Here is our target, a LexA DNA binding domain protein from Enterobacterales: MQAITKKQREVLEFIKGYIRTQGMAPTLYEIADGMDFKSPNAAANHVTALEKKGAISVRRGVSRGITVMNELRTPLSIPDTADSSYWFDGVFQHMRYERDVYKSIKMAGLEVAGKSWGGE

And here is the starting binder, a 72-residue miniprotein: SPEDEKFKEGLKRYLKKLKEVRDEYVKEREEAIELLSPEELAEVIIELSKEAVKKYEEAPEKFKEIVREIQQ

Predicted starting complex, target first:
């Protein structure tokens, strides 16, 4: 499971706090300064990891392009059971459907207890 | 926040329901295997699939409604 690390959570909370107090997203330089990182490159690594896990979205080529995502803003599209890809010869493909449900949840940036679901 | 907790709880219930529907389908299929030939079993499994899908559609409707409200 690729949960965010303790350090990544600290960075996320800094970004949230910065937006709340300044009304705009911090730059990488401001993140590095606020988190006492040695360089903006260290901040970029954390921002990239947070984006990959769906905690933030970053617009390319835009100053202050970080947007904080939360679980309630992320669109979640539940797969349609009527989709013909879930039916083979009249038999519903439970495992394929459930896999696509998990995929939709993950792509929406929500956490899933994967070992509970995979280890059954 | 209370909205975040409501959403997480709804998602947890929805995913639990999916597992319950599958587990029930597997149990019913196993019972049919004990009683029926392979030829007879195919027709029964098709009917079990239809019943399971009804339950999949019933159980998540409340959760889908919550998701739509949040996305507005």
């Amino acid at each position: 499971m690729q949960a965010i690390t303790k350090k990544q959570r600290e960075v996320l909370e800094f970004i949230k706090g910065y937006i709340r107090t300044q009304g705009m997203a911090p730059t990488l330089y401001e993140i590095a300064d606020g988190m006492d990182f040695k360089s903006p490159n260290a901040a970029a690594n954390h921002v990239t990891a947070l984006e990959k896990k769906g905690a933030i979205s970053v617009r390319r080529g835009v100053s202050r392009g970080i947007t904080v995502m939360n679980e309630l803003r992320t669109p979640l599209s539940i797969p349609d059971t009527a989709d013909s890809s879930y039916w083979f010869d009249g038999v519903f493909q439970h495992m394929r459907y459930e896999r696509d449900v998990y995929k939709s949840i993950k792509m929406a940036g929500l956490e899933v207890a994967g070992k509970s679901w995979g280890g059954e | 926040s209370p909205e975040d907790e409501k959403f997480k709880e709804g998602l947890k219930r929805y995913l639990k329901k999916l597992k319950e529907v599958r587990d029930e389908y597997v149990k019913e299929r196993e019972e049919a295997i004990e009683l029926l030939s392979p030829e007879e079993l195919a027709e029964v499994i098709i009917e079990l699939s239809k019943e399971a899908v009804k339950k999949y559609e019933e159980a998540p409707e409340k959760f889908k409604e919550i998701v739509r409200e949040i996305q507005q």

The site we will look at spans the target helix from H94 to I105 and surrounding loops, including L72 to T81 and W87 to F92. All structures and effects on binding were estimated by computer, and none was measured. At the outset, the binder had no reliably modelled position on the target.

## Mutant 1

We began with Y25F, removing a hydroxyl in the binder's first helix. Once it was in the sequence, predicted affinity was lower. Neither version docked convincingly, so contacts offered no explanation.

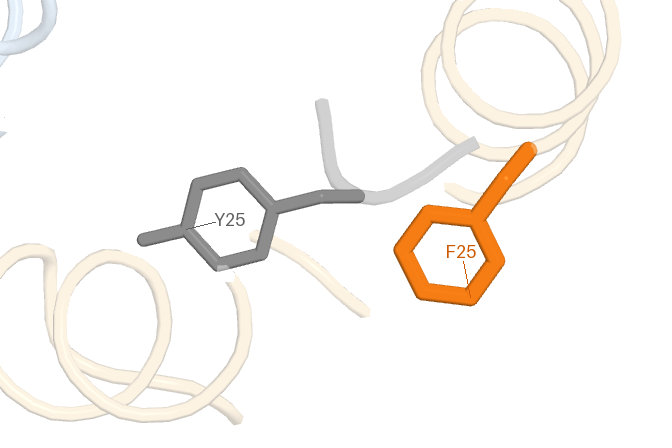
Y25F, old side chain gray and new orange, with no target residues (blue in these close-ups) near enough to draw. Each close-up shows one of several predicted models, with close polar atoms joined by dashes; a bond that most other predictions lack is treated as absent in the text.

## Mutant 2

E3L+L15W+E57T changed three residues with no known partners. In a word, the prediction was neutral. The binder still had no settled placement, and we kept the starting sequence.

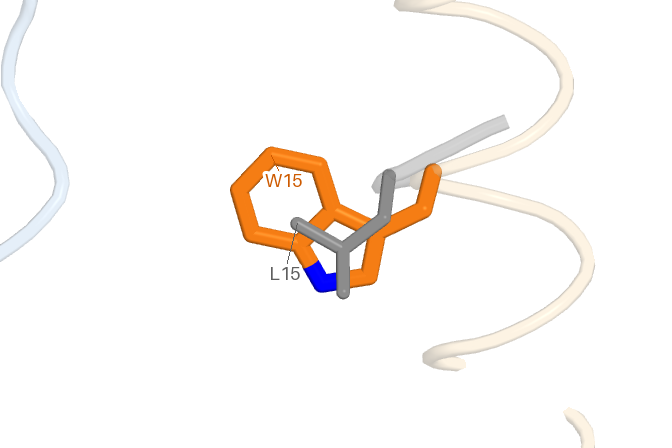
L15W, with no target residue close enough to show.

## Mutant 3

I46R+E57D altered the second helix, where contacts were still undefined. Under this variant, the modelled interaction was favoured, and it became the running best.

Now we had a pose. R46 formed a salt bridge with target D89, hydrogen-bonded to its backbone and packed against G90, while D57 hydrogen-bonded to target T81. Such directional contacts may have fixed the helix in place, though neither substitution was tested alone.

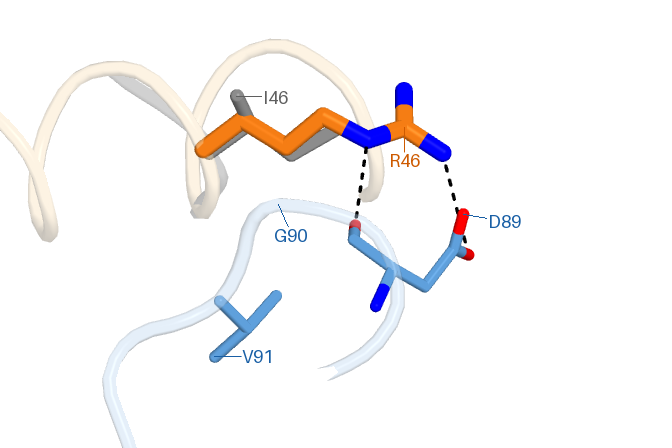
I46R beside target D89, G90 and V91.

## Mutant 4

Next came K16W+Y56K. K16 had no regular partner, whereas Y56 lay against target F92 and H94 and hydrogen-bonded to the histidine. With both substitutions in, predicted affinity was far lower. The pose became unreliable, plausibly because a flexible lysine could not replace a flat ring between aromatic neighbours.

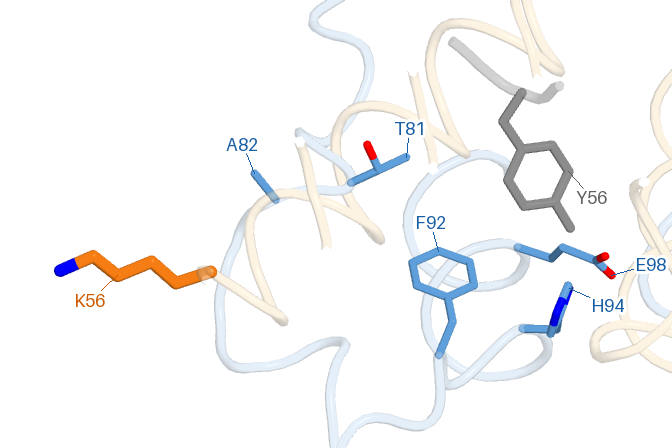
Y56K overlaid near target T81, F92, H94 and E98.

## Mutant 5

In Y14F+K19E, the tyrosine had packed against target I78, and the lysine had no lasting contact. My summary of the prediction: much worse. No dependable pose remained, and I could not tell whether the missing hydroxyl or the reversed charge was responsible.

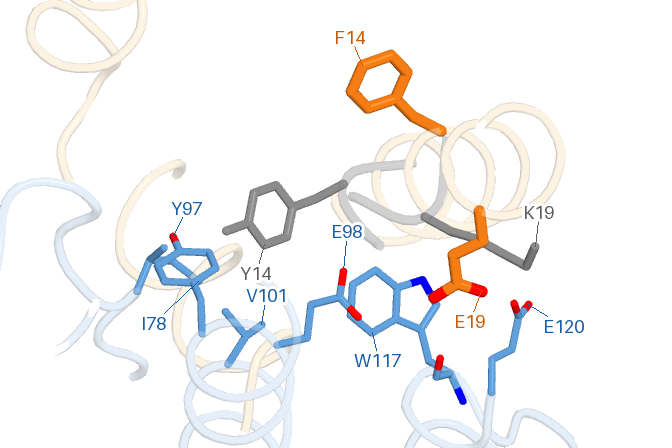
Y14F+K19E overlaid near target I78, Y97, E98 and V101.

## Mutant 6

A52L+Y56E replaced an alanine that grazed target H94 and the tyrosine lying against F92 and H94. The computed interaction was strongly disfavoured, with no clear docking. Glutamate would have removed the ring and put negative charge near target E98, and leucine may have crowded H94.

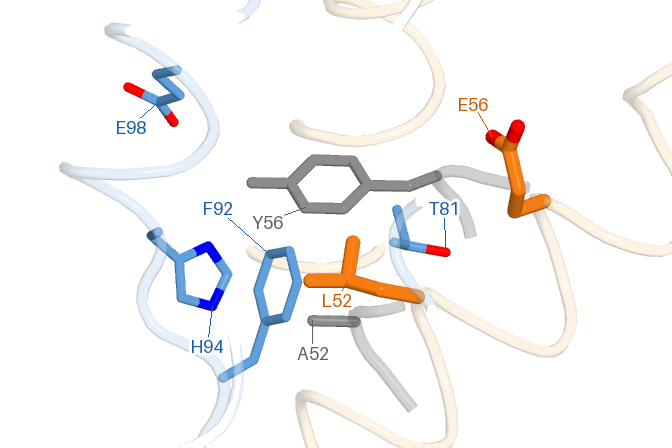
A52L+Y56E overlaid near target F92, H94 and E98.

## Mutant 7

Now consider L15S+R46A+Q71R. L15 had packed against target I105 and V112, R46 had held D89, and Q71 had brushed P75. Once these were in, expected affinity fell. The placement turned uncertain, perhaps because a hydrophobic contact and a salt bridge disappeared together.

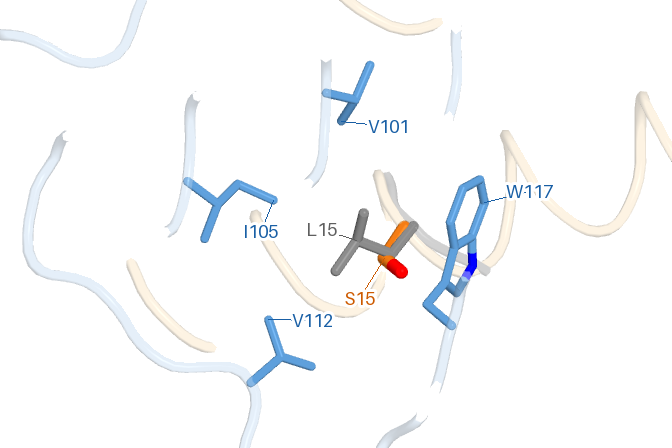
L15S overlaid near target V101, I105 and V112.

## Mutant 8

R22G+Y25D replaced two residues resting on target H94, with R22 also forming a salt bridge to E98. The verdict from the model was far worse. It found no trustworthy pose, presumably because both contacts with H94 and the charge pair were removed.

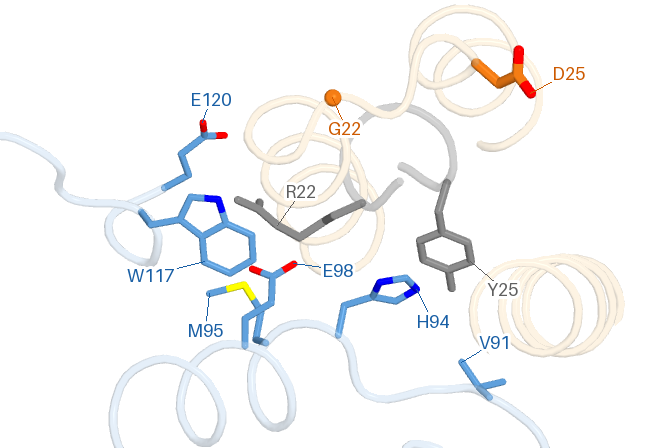
R22G+Y25D overlaid near target H94, M95 and E98.

## Mutant 9

R22G alone removed that arginine and left Y25 intact. Under this variant, the predicted interaction was heavily disfavoured, again without a defined pose. So this substitution sufficed. Glycine cannot pair with target E98, and it may also have loosened the helix.

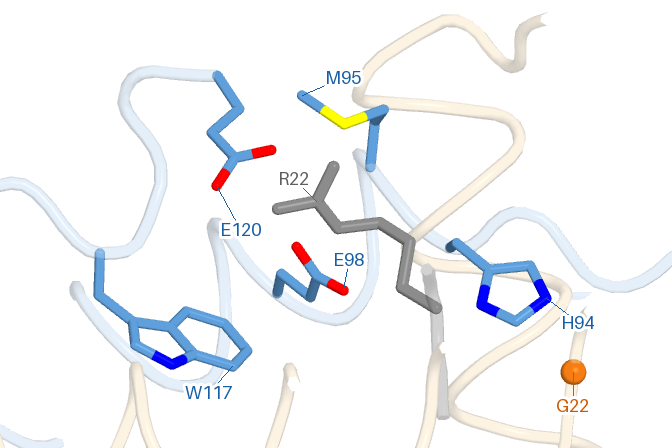
R22G overlaid near target H94, M95 and E98.

## Mutant 10

Of the residues replaced in K8Q+L18F+P60V, only L18 had a steady partner, target V101. With the three in place, predicted affinity was far higher, giving a new running best.

F18 packed against target Y97 and E98, Q8 grazed L110, and V60 lightly touched I78 and Y97. The larger ring may have covered the target helix better, and removing proline may have steadied the binder's own helix. I could not divide the credit.

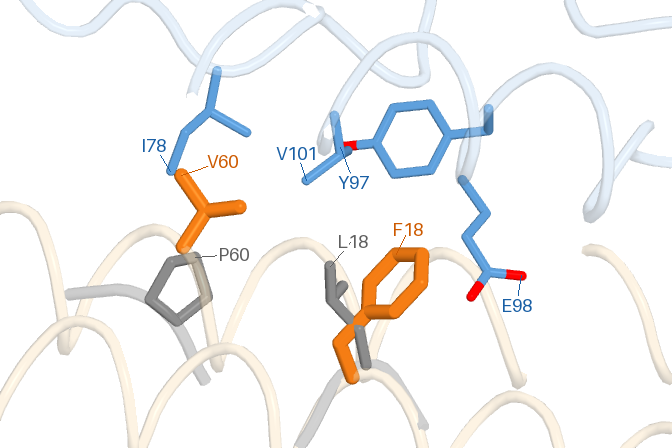
L18F+P60V with target I78, Y97, E98 and V101.

## Mutant 11

Y14E+R22K+Y56F changed the residues contacting target I78, E98 and the F92/H94 pair, respectively. I would sum up the prediction as much worse. E14 had no steady partner, K22 touched H94 and E98 without a salt bridge, and F56 kept only F92. Even the two conservative swaps lost polar bonds, which probably contributed.

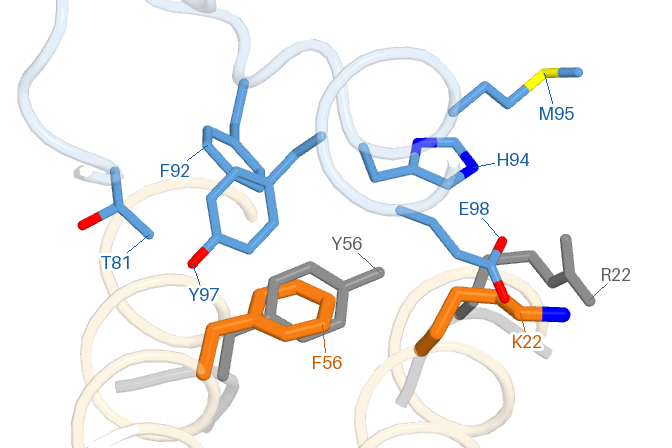
R22K+Y56F with target F92, H94, Y97 and E98.

## Mutant 12

P2M+D4E+Q71N changed the binder's ends, where only D4 brushed the target, at N70. The modelled interaction was essentially unaffected, and the running best stayed. None of the new residues made lasting contact, which likely explained the indifference.

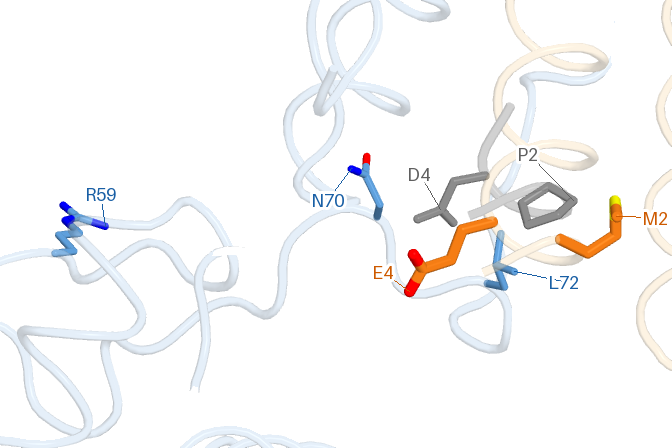
P2M+D4E near target R59, N70 and L72.

## Mutant 13

F18L+R46I restored two starting residues, replacing the ring on target Y97 and E98 and the arginine on D89. Once they were back, computed affinity was lower. L18 returned to V101, and I46 touched G90 but could not bond to D89. This supported the value of at least one earlier substitution.

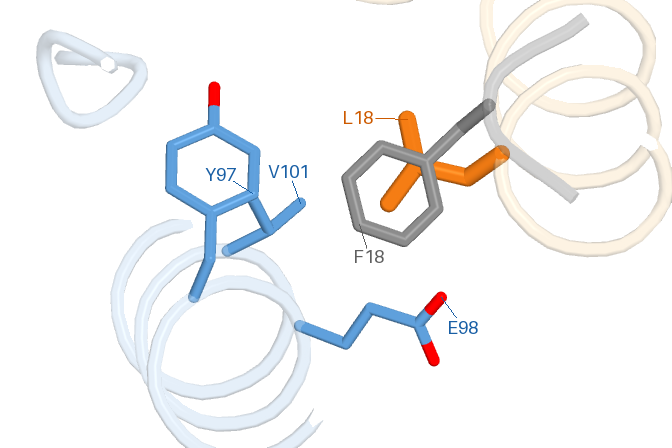
F18L beside target Y97, E98 and V101.

## Mutant 14

For D4Q+Y25L, the old residues had grazed target N70 and packed on H94, respectively. The one-word forecast was neutral, so neither was kept. Q4 hydrogen-bonded to target E71, and L25 still covered H94, suggesting that a ring was unnecessary there. Binder Y56 traded its H94 contacts for Y97, so that hydrogen bond was apparently not indispensable.

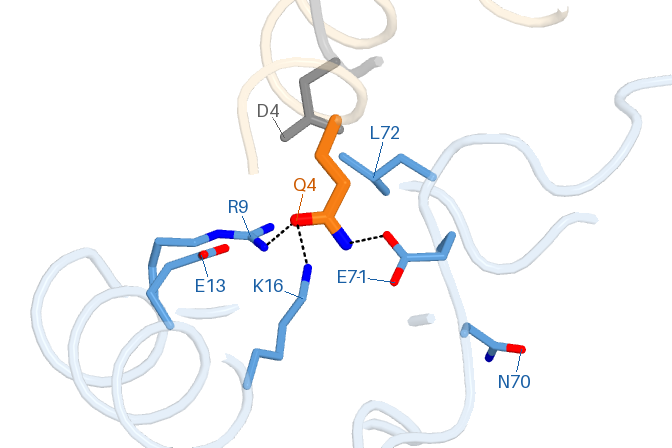
D4Q near target N70, E71 and L72.

## Mutant 15

Y14L replaced the tyrosine lying against target I78. Under this variant, the predicted interaction was favoured, and it became the running best.

L14 only grazed target V101 and I105, but the binder shifted. Its E3, F7 and R22 gained target N70, I105 and H94, respectively, while L15 and F18 lost some packing. Perhaps the smaller hydrophobic side chain let the helix seat better, since its own contacts explained little.

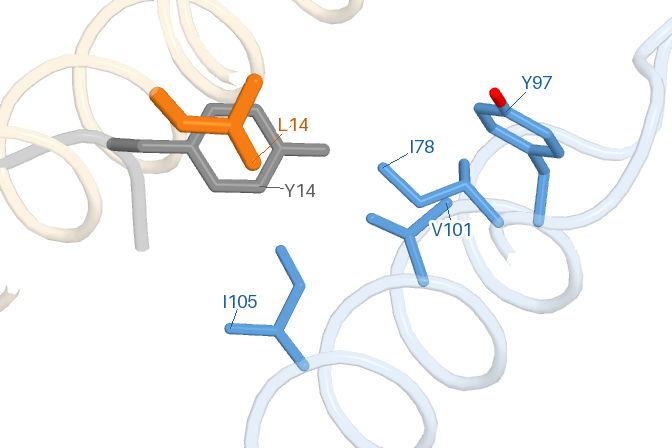
Y14L with target I78, Y97, V101 and I105.

## Mutant 16

Then came Y56N+F63I. Y56 now touched target F92, H94, Y97 and E98, hydrogen-bonding to H94 and E98, while F63 packed against L76 and I105. With both replaced, predicted affinity dropped. The pose moved, N56 merely brushed F92 and Y97, and I63 barely reached I78. The smaller side chains probably left these surfaces poorly covered.

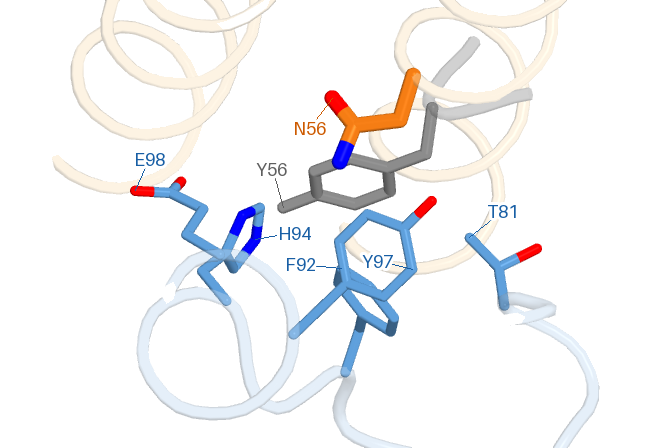
Y56N with target F92, H94, Y97 and E98.

## Mutant 17

F63Y added a hydroxyl to the ring contacting target L76 and I105. In a word, the prediction was worse. Y63 kept L76 but exchanged I105 for I78, and in the shifted pose binder F7 also lost I105. I suspect this hydrophobic patch accommodated a polar tip poorly.

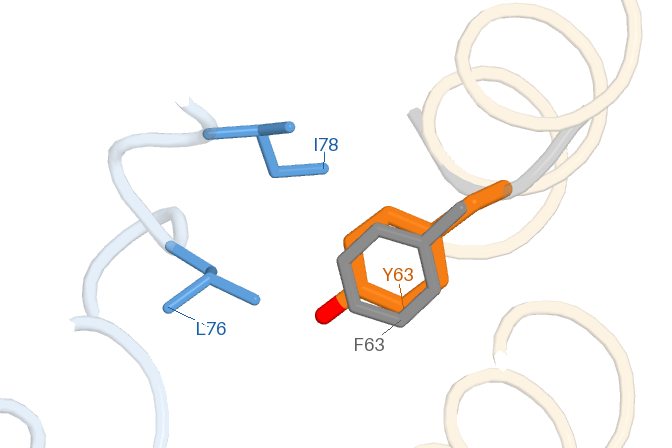
F63Y beside target L76 and I78.

## Mutant 18

R22G was tried on the current running best, where the arginine packed against target H94 and M95 and paired with E98. The computed interaction was disfavoured, though less severely than before. G22 hardly touched H94 and E98, and the salt bridge was gone. This time a pose survived, perhaps supported by the improved interface elsewhere.

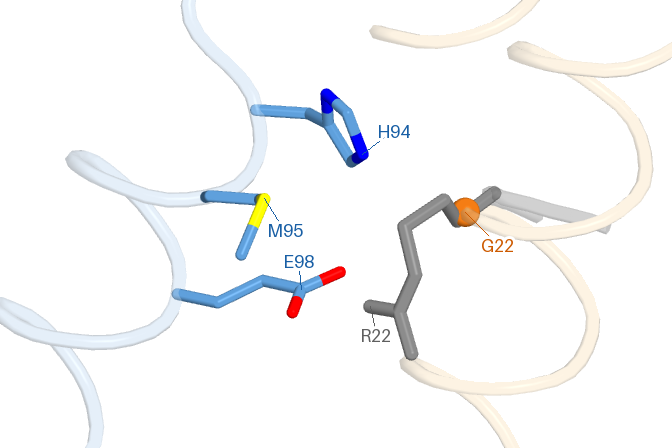
R22G with target H94, M95 and E98.

## Mutant 19

L15A+Y25F changed residues packing against target Y102 and H94, respectively. Once they were in, predicted affinity was about unchanged, and neither was kept. F25 still covered H94, and A15 only grazed Y102, but binder F18 picked up that tyrosine, possibly compensating.

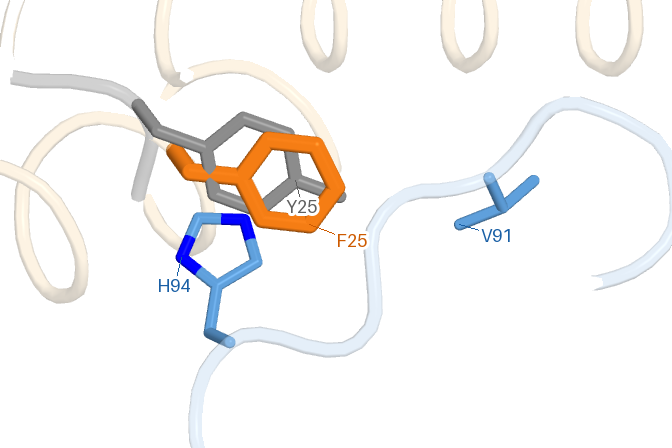
Y25F beside target V91 and H94.

## What this target wants

The overall best was mutant 15, carrying K8Q+Y14L+L18F+I46R+E57D+P60V: SPEDEKFQEGLKRLLKKFKEVRDEYVKEREEAIELLSPEELAEVIRELSKEAVKKYDEAVEKFKEIVREIQQ

Its modelled interface was confident, and its predicted binding was far better than at the start.

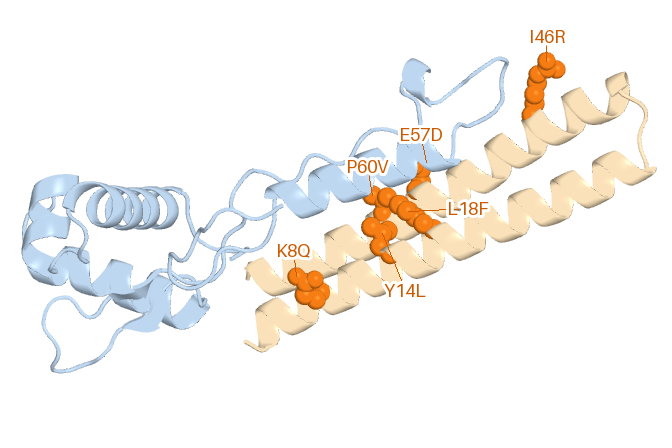
The final complex, with the target pale blue, the binder pale orange and side chains differing from the start as orange spheres.

So what did the predictions favour? The clearest single-substitution evidence supported arginine at binder position 22, paired with target E98; phenylalanine at 63, against target L76 and I105; and leucine over tyrosine at 14.

Combined substitutions pointed to tyrosine at 56, spanning target F92, H94, Y97 and E98, and phenylalanine at 18, against the target helix. They also supported arginine at 46 for target D89, aspartate at 57 for target T81, and valine over proline at 60. Binder F7, L11, S49 and V53 added packing but were never varied. Position 25 tolerated other hydrophobic residues once the binder was docked, and the substitutions tried at 2 and 4 mattered little.

The predictions argued against glycine at 22, a hydroxyl at 63 and, less directly, charged or small replacements at 56. Overall, they favoured hydrophobic and aromatic packing along both binder helices, with arginines meeting the target's D89 and E98.